# Mutating a nanobody against an Lrp/AsnC family regulator

Target, an Lrp/AsnC family transcriptional regulator from an Anaerolineae bacterium: MAVKAYILVEVAIGRVAQVTQRIRELPNVIAADAVAGPYDVIAVVQAENAEEVGRLVMEKIHTISGVNYTLTCVAVSA

Starting nanobody: QVQLVESGGGLVQAGGSLRLSCAASESLSSFNTMGWFRQAPGPEREFVATIKISAGSTYYRNSVKGRFTISRDNAKNTVYLQMNNMKPEDTAVYYCAANKVPPGLYEGDWDYWGQGTQVTVSS

A model of the two together, with the target as the first chain:
């Protein structure tokens, strides 16, 4: 029924803390952490369907100043 | 000991409105997220609406979006659910829920629950 997704976020230099906090404030976000690795922030979201995940990313995450790139990984049954 | 107490349930005709209240025994600021779930005849509670207490950001089940509004009053330690243009399929026991860490949308993700209040929408 509900869809869980991991959003991997690349952030401009110096903007990671601000972007992480802004993401934590968004609806549907159940976690967001600054991380070490090829991406700068990983967020966990849950929505009713994959279309809503895509809308959240395009309308709410990509529009945050300092977000350069996002990659959406939808959780699947293993 | 956290207590959540719902009120405002009752009988309403289709197309009508009803407002539910959930009073918390402690400051709303102690919670990350509060929300409403409902249970129609059947085994599962389904989420209806959530609000992040600090940011005020809200999320709604698609079938209620545009008709229901969740809000909070920090001074009264109360969360509300305004239900407009109600339909017979909204008939359910409505539960207030709260969590101290960000929860998901399933009832098992939430730690604190009220006792429930019956809402019945007649045709």
């Amino acid at each position: 029924m509900a869809v869980k997704a991991y959003i991997l976020v690349e952030v401009a230099i110096g903007r990671v803390a601000q972007v992480t906090q802004r993401i934590r404030e968004l609806p549907n976000v159940i976690a967001a952490d600054a991380v070490a690795g090829p991406y700068d922030v990983i967020a966990v979201v849950q929505a009713e369907n994959a279309e809503e995940v895509g809308r959240l990313v395009m309308e709410k995450i990509h529009t945050i100043s300092g977000v350069n790139y996002t990659l959406t990984c939808v959780a699947v049954s293993a | 000991q956290v207590q959540l107490v719902e009120s405002g349930g009752g009988l309403v005709q289709a197309g009508g409105s009803l407002r539910l209240s959930c009073a918390a025994s402690e400051s709303l600021s102690s919670f990350n997220t509060m929300g409403w779930f409902r249970q129609a005849p059947g085994p599962e509670r389904e989420f209806v609406a959530t609000i992040k207490i600090s940011a005020g950001s809200t999320y709604y089940r698609n079938s209620v979006k545009g008709r229901f509004t969740i809000s909070r009053d920090n001074a009264k330690n109360t969360v509300y659910l305004q239900m407009n243009n109600m339909k017979p399929e909204d008939t359910a026991v409505y539960y207030c829920a709260a969590n101290k860490v960000p929860p998901g949308l399933y009832e098992g993700d939430w730690d604190y629950w009220g006792q429930g209040t019956q809402v019945t929408v007649s045709s």

The site comprised the target's E25–I30 stretch, A2, Q46–E48 and the helix residue E52. The binder's CDR2 lay mainly along target E25–V29, CDR3 met target A2, I30, Q46 and A47, and the framework reached target E48 and E52. Numbering is sequential along each chain, not by an antibody scheme.

All structures and binding effects here were computed, and none was measured. Each mutant was made from the template, meaning the best design so far.

## 1. P103A/G104A

In CDR3, P103 grazed target I30, and G104 grazed target I30 and Q46. Bottom line on P103A/G104A: greatly improved predicted binding. This mutant became the template.

A104 now rested against target Q46. Binder K52 gained a hydrogen bond to the target's L26 backbone, and K52 and Y59 both reached target P27, while binder F47, Y59 and R61 lost interactions with target E48. The alanines may have reshaped the loop and reseated the binder, but neither could be credited alone.

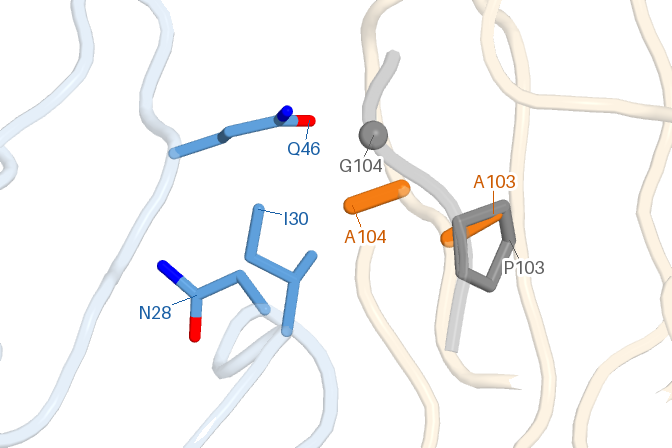
P103A/G104A, with old side chains in gray, new ones in orange, and target N28, I30 and Q46 in blue. Only one of the repeated predictions is pictured each time, with dashes for its possible hydrogen bonds; the discussion ignores those that don't recur across predictions.

## 2. L105F

L105 in CDR3 lay against target A2, Q46, A47 and E48, its backbone hydrogen-bonded to Q46. Following L105F, the nanobody was predicted to bind more weakly, and leucine stayed.

Phenylalanine kept those contacts, and binder N62 gained a hydrogen bond to target E48, so the contacts did not explain the decline. A rigid ring may fit less comfortably here.

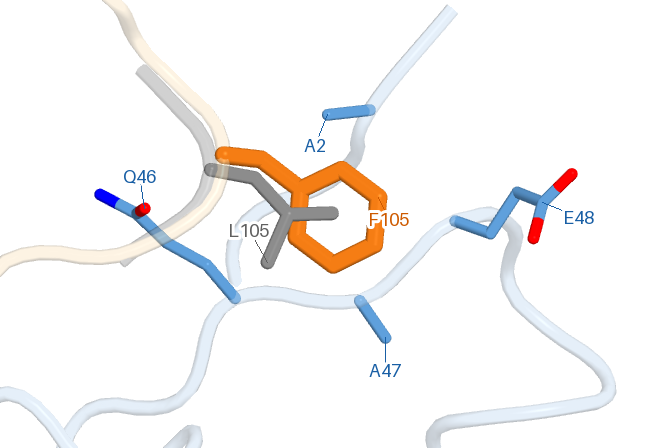
L105F beside target A2, Q46, A47 and E48.

## 3. S57I

S57 in CDR2 hydrogen-bonded to the backbone of target E25 and touched P27. The predicted affinity with S57I trailed the template's by a wide margin, so serine stayed.

No reliable bound arrangement emerged. Isoleucine lacks a hydroxyl and adds branched bulk, probably a poor match so close to the target's backbone.

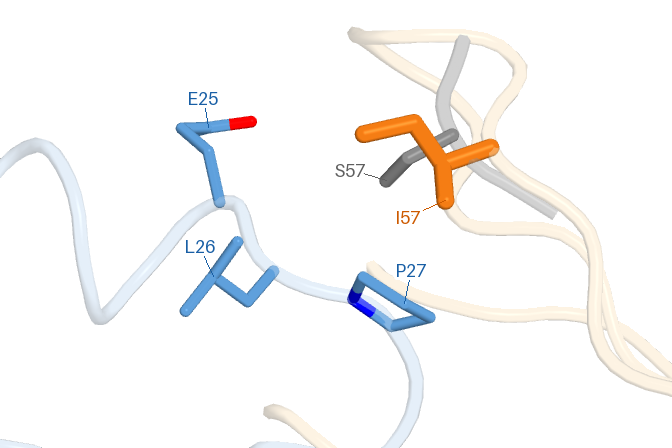
S57I beside target E25, L26 and P27.

## 4. L105F/Y106G

Binder L105 covered target A2 and Q46–E48, while its CDR3 neighbour Y106 touched target A2 and Q46 and hydrogen-bonded to the A2 backbone. Bottom line on the pair: much poorer predicted binding. Neither mutation was kept.

The complex could not be modelled with confidence. Since L105F alone had been less damaging, removing the tyrosine probably added to the harm.

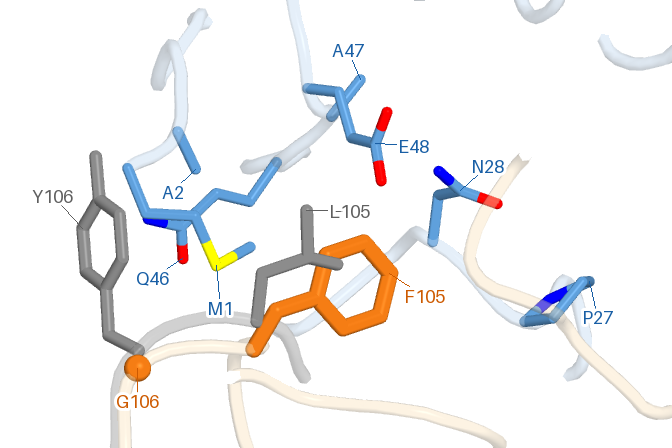
L105F/Y106G near target A2, N28 and Q46–E48.

## 5. P102M

P102 in CDR3 rested on target I30. Following P102M, the nanobody was expected to bind far more weakly, and proline stayed.

Methionine reached both I30 and A31 of the target, so lost packing was no explanation. Proline's restraint on the loop backbone may have mattered more than extra reach.

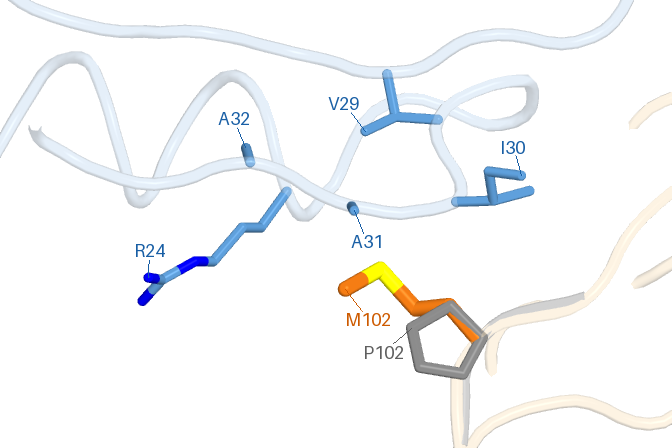
P102M near target R24 and V29–A32.

## 6. A104K

Binder A104 sat against target Q46. The computed affinity with A104K fell far short of the template's, and the mutation was dropped.

The binder's placement was uncertain. A long, charged side chain may be hard to accommodate where a methyl group had sat.

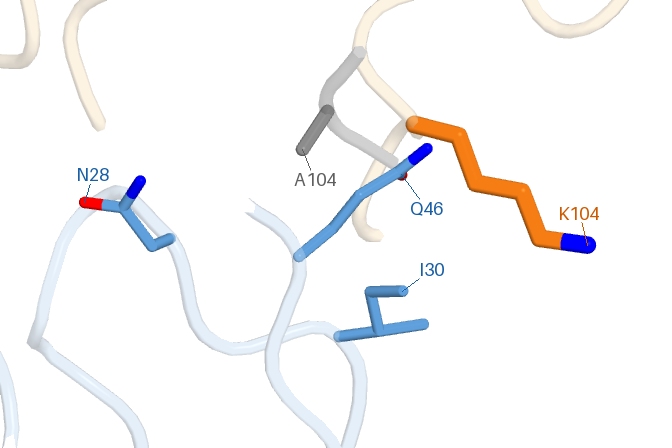
A104K beside target N28, I30 and Q46.

## 7. P102F

Phenylalanine replaced the CDR3 proline that lay on target I30. Bottom line on P102F: much poorer modelled binding, leaving the template unchanged.

There was no trustworthy structure to inspect. Together with P102M, this suggested that hydrophobic bulk could not substitute for proline's compact, constrained ring.

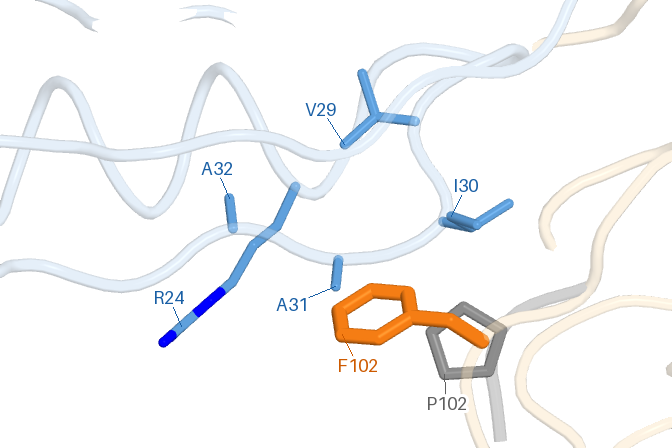
P102F near target R24 and V29–A32.

## 8. S57V/T58W

In CDR2, S57 bonded to the target's E25 backbone and touched P27, which binder T58 only brushed. Following S57V/T58W, predicted binding was far weaker, and both mutations were discarded.

Valine kept the P27 contact but lost the hydrogen bond, and tryptophan still only skimmed P27. The missing bond was a plausible cause, although the two mutations were not tested separately.

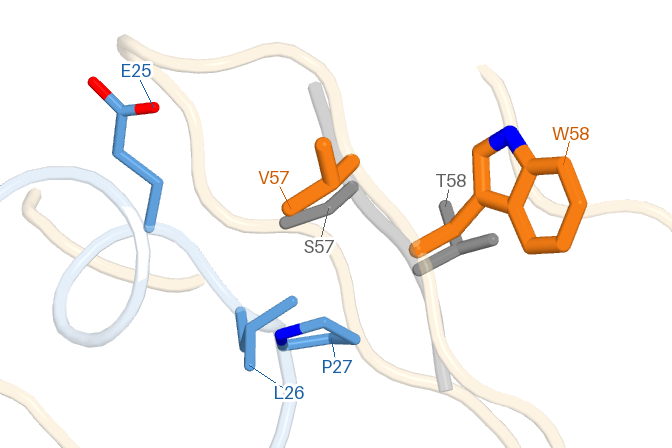
S57V/T58W beside target E25, L26 and P27.

## 9. Y59L

In the template, Y59 of CDR2 lay against target P27 and N28. The predicted affinity conferred by Y59L exceeded the template's, and this mutant took over as template.

Leucine kept both contacts. Binder N62 gained a hydrogen bond to target E48, and binder Y106 gained one to the target's K4 backbone. The smaller side chain may have preserved the packing while letting the rest of the interface settle.

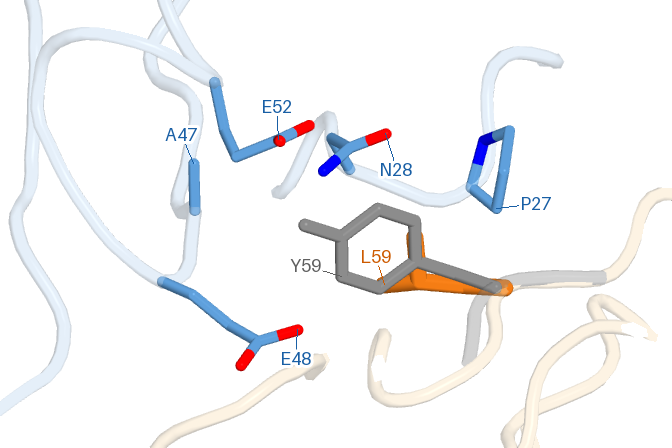
Y59L with target P27, N28, A47, E48 and E52.

## 10. L59H

Binder L59 touched target P27 and N28. Bottom line on L59H: much poorer predicted binding, so leucine remained.

Histidine met the same residues, but a hydrogen bond from binder N62 to target E48 disappeared. A flat, polar ring probably suited the surface around target P27 less well than leucine did, consistent with the tyrosine result.

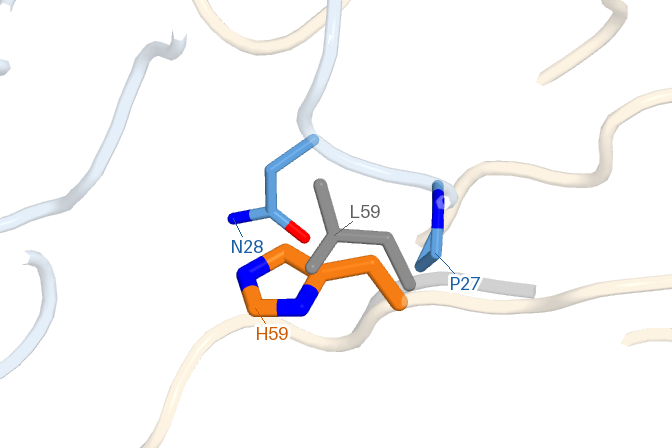
L59H beside target P27 and N28.

## 11. L59I

The same CDR2 leucine, lying on target P27 and N28, was exchanged for its isomer. Following L59I, the nanobody was predicted to bind far more weakly, and the template stood.

The contacts were unchanged and offered no explanation. Isoleucine branches closer to the backbone, so shape may have counted as well as hydrophobicity.

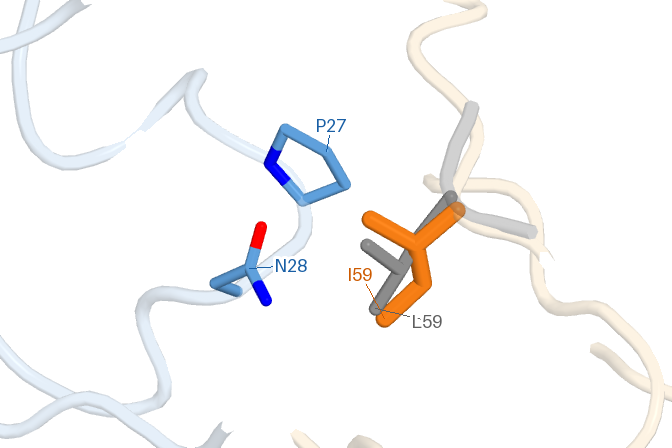
L59I beside target P27 and N28.

## 12. S57L/A103T

Binder S57 engaged the target's E25 backbone and P27, while A103 in CDR3 made only glancing contact with target I30. The expected affinity with S57L/A103T lagged far behind the template's, and neither mutation was retained.

No convincing complex was obtained. Loss of the serine hydroxyl would fit the earlier mutants at position 57, but the threonine could also have contributed.

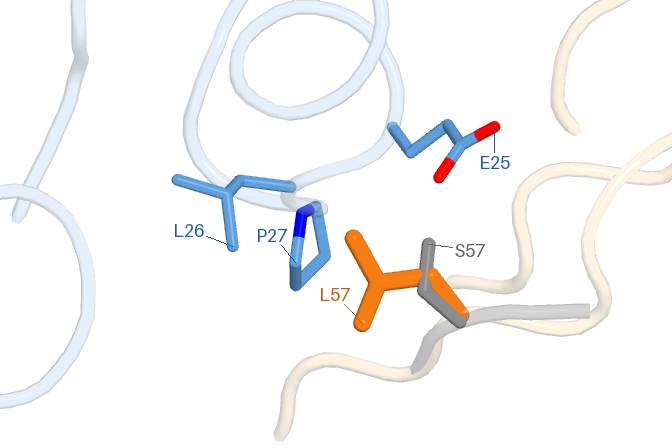
S57L, overlaid on the earlier design's pose, beside target E25, L26 and P27.

## 13. S57F/L105T

Binder S57 contacted target E25 and P27, and binder L105 spanned target A2 and Q46–E48. Bottom line on S57F/L105T: much poorer computed binding. The pair was dropped.

F57 lay on target E25 and P27 without the hydrogen bond, and T105 kept only its packing and backbone bond with target Q46. Binder A104 reached target N28, but binder K52 lost its packing on target L26 and its bonds to the R24 and L26 backbones. Both loops gave up interactions, so either mutation may have been responsible.

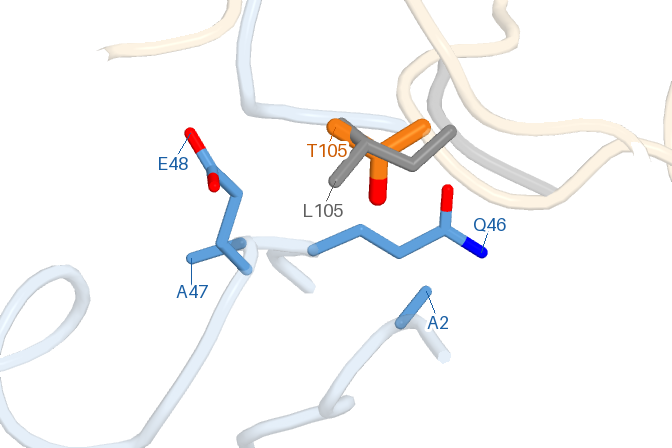
L105T beside target A2, Q46, A47 and E48.

## 14. A104S

A104 in CDR3 leaned on target Q46. Following A104S, modelled binding was far weaker, and alanine stayed.

The mutant could not be placed reliably. Serine is only a little larger than alanine, which suggested that polarity or backbone preference mattered here as well as size.

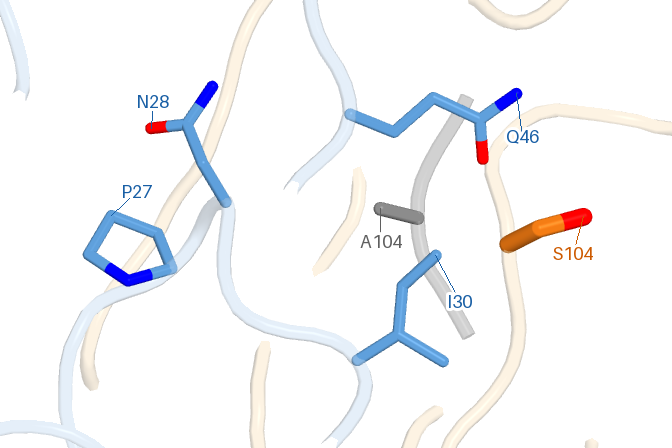
A104S near target P27, N28, I30 and Q46.

## 15. A104M

Methionine replaced the same alanine against target Q46. The predicted affinity with A104M was far below the template's, and it was not carried forward.

M104 lay along target P27–I30 instead of Q46. Binder K52 and L59 lost their packing on target L26 and P27, respectively, and binder Y106 lost its bond to target K4. The long side chain apparently made its contacts at its neighbours' expense.

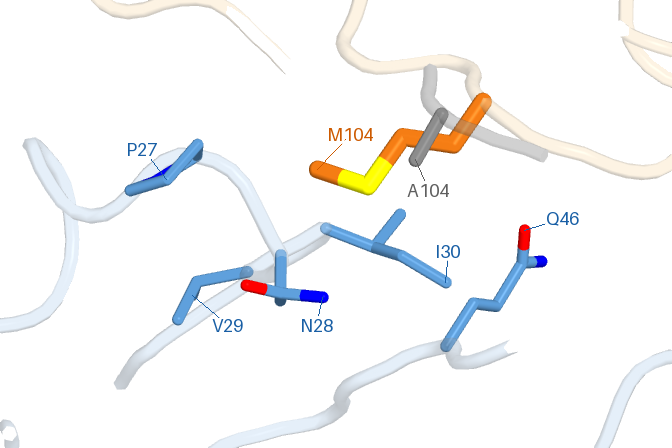
A104M near target P27–I30 and Q46.

## 16. S57I/L105E

Binder S57 bonded to target E25 and touched P27, while binder L105 rested on target A2 and Q46–E48. Bottom line on S57I/L105E: much poorer predicted binding, with the template unchanged.

The bound geometry was unresolved. S57I had been very damaging alone, so the glutamate's share was unknown, though repulsion from target E48 was plausible.

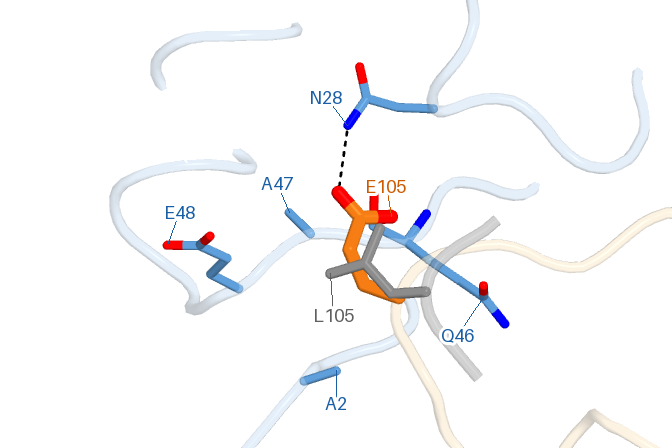
L105E near target A2, N28 and Q46–E48.

## 17. Y106I

Binder Y106 hydrogen-bonded to the backbones of target A2 and K4, lay against A2 and Q46, and bonded to Q46 through its own backbone. Following Y106I, the nanobody was expected to bind far more weakly, and tyrosine stayed.

No dependable model of the complex resulted. Isoleucine has neither the ring nor the hydroxyl, so it probably could not hold the target's N-terminal segment.

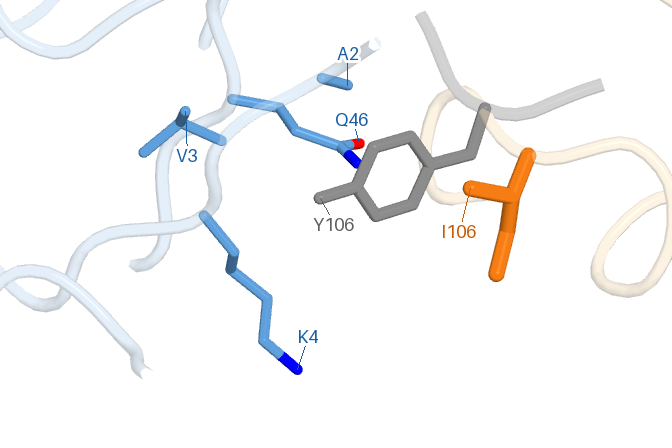
Y106I beside target A2, V3, K4 and Q46.

## The resulting design

The best design carried Y59L/P103A/G104A. It was predicted to bind far better than the starting nanobody, and its interface was modelled with confidence.

Its sequence: QVQLVESGGGLVQAGGSLRLSCAASESLSSFNTMGWFRQAPGPEREFVATIKISAGSTLYRNSVKGRFTISRDNAKNTVYLQMNNMKPEDTAVYYCAANKVPAALYEGDWDYWGQGTQVTVSS

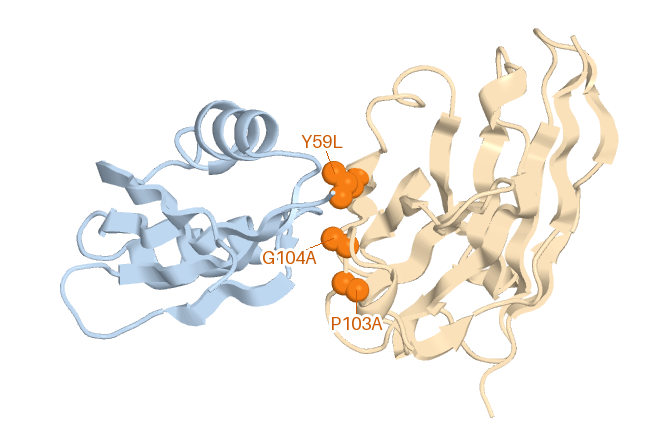
The whole final complex, with the target pale blue, the binder pale orange and the side chains changed by Y59L/P103A/G104A as orange spheres.

## What this target wants from a binder

Along target R24–V29, the predictions favored hydrogen bonds to the backbone, supplied by binder K52 and a small, polar S57. Beside them, leucine was the preferred residue at binder position 59 for covering target P27 and N28. Binder A55 touched target E25, and framework N62 bonded to target E48 and E52, though these two, like K52, were never mutated.

In CDR3, the predictions favored proline at 102 against target I30, alanines at 103 and 104 (introduced together), leucine at 105 across target A2 and Q46–E48, and tyrosine at 106 to reach the target's A2 and K4 backbones. Target Q46 was the hub for this loop, engaging binder A104, L105, Y106 and D109.

The predictions disfavored hydrophobic replacements at binder position 57, rings or isoleucine at 59, bulk at 102, longer or polar side chains at 104, phenylalanine at 105, and loss of the tyrosine at 106. Close fit and preserved backbone hydrogen bonds appeared to matter more than touching additional target residues.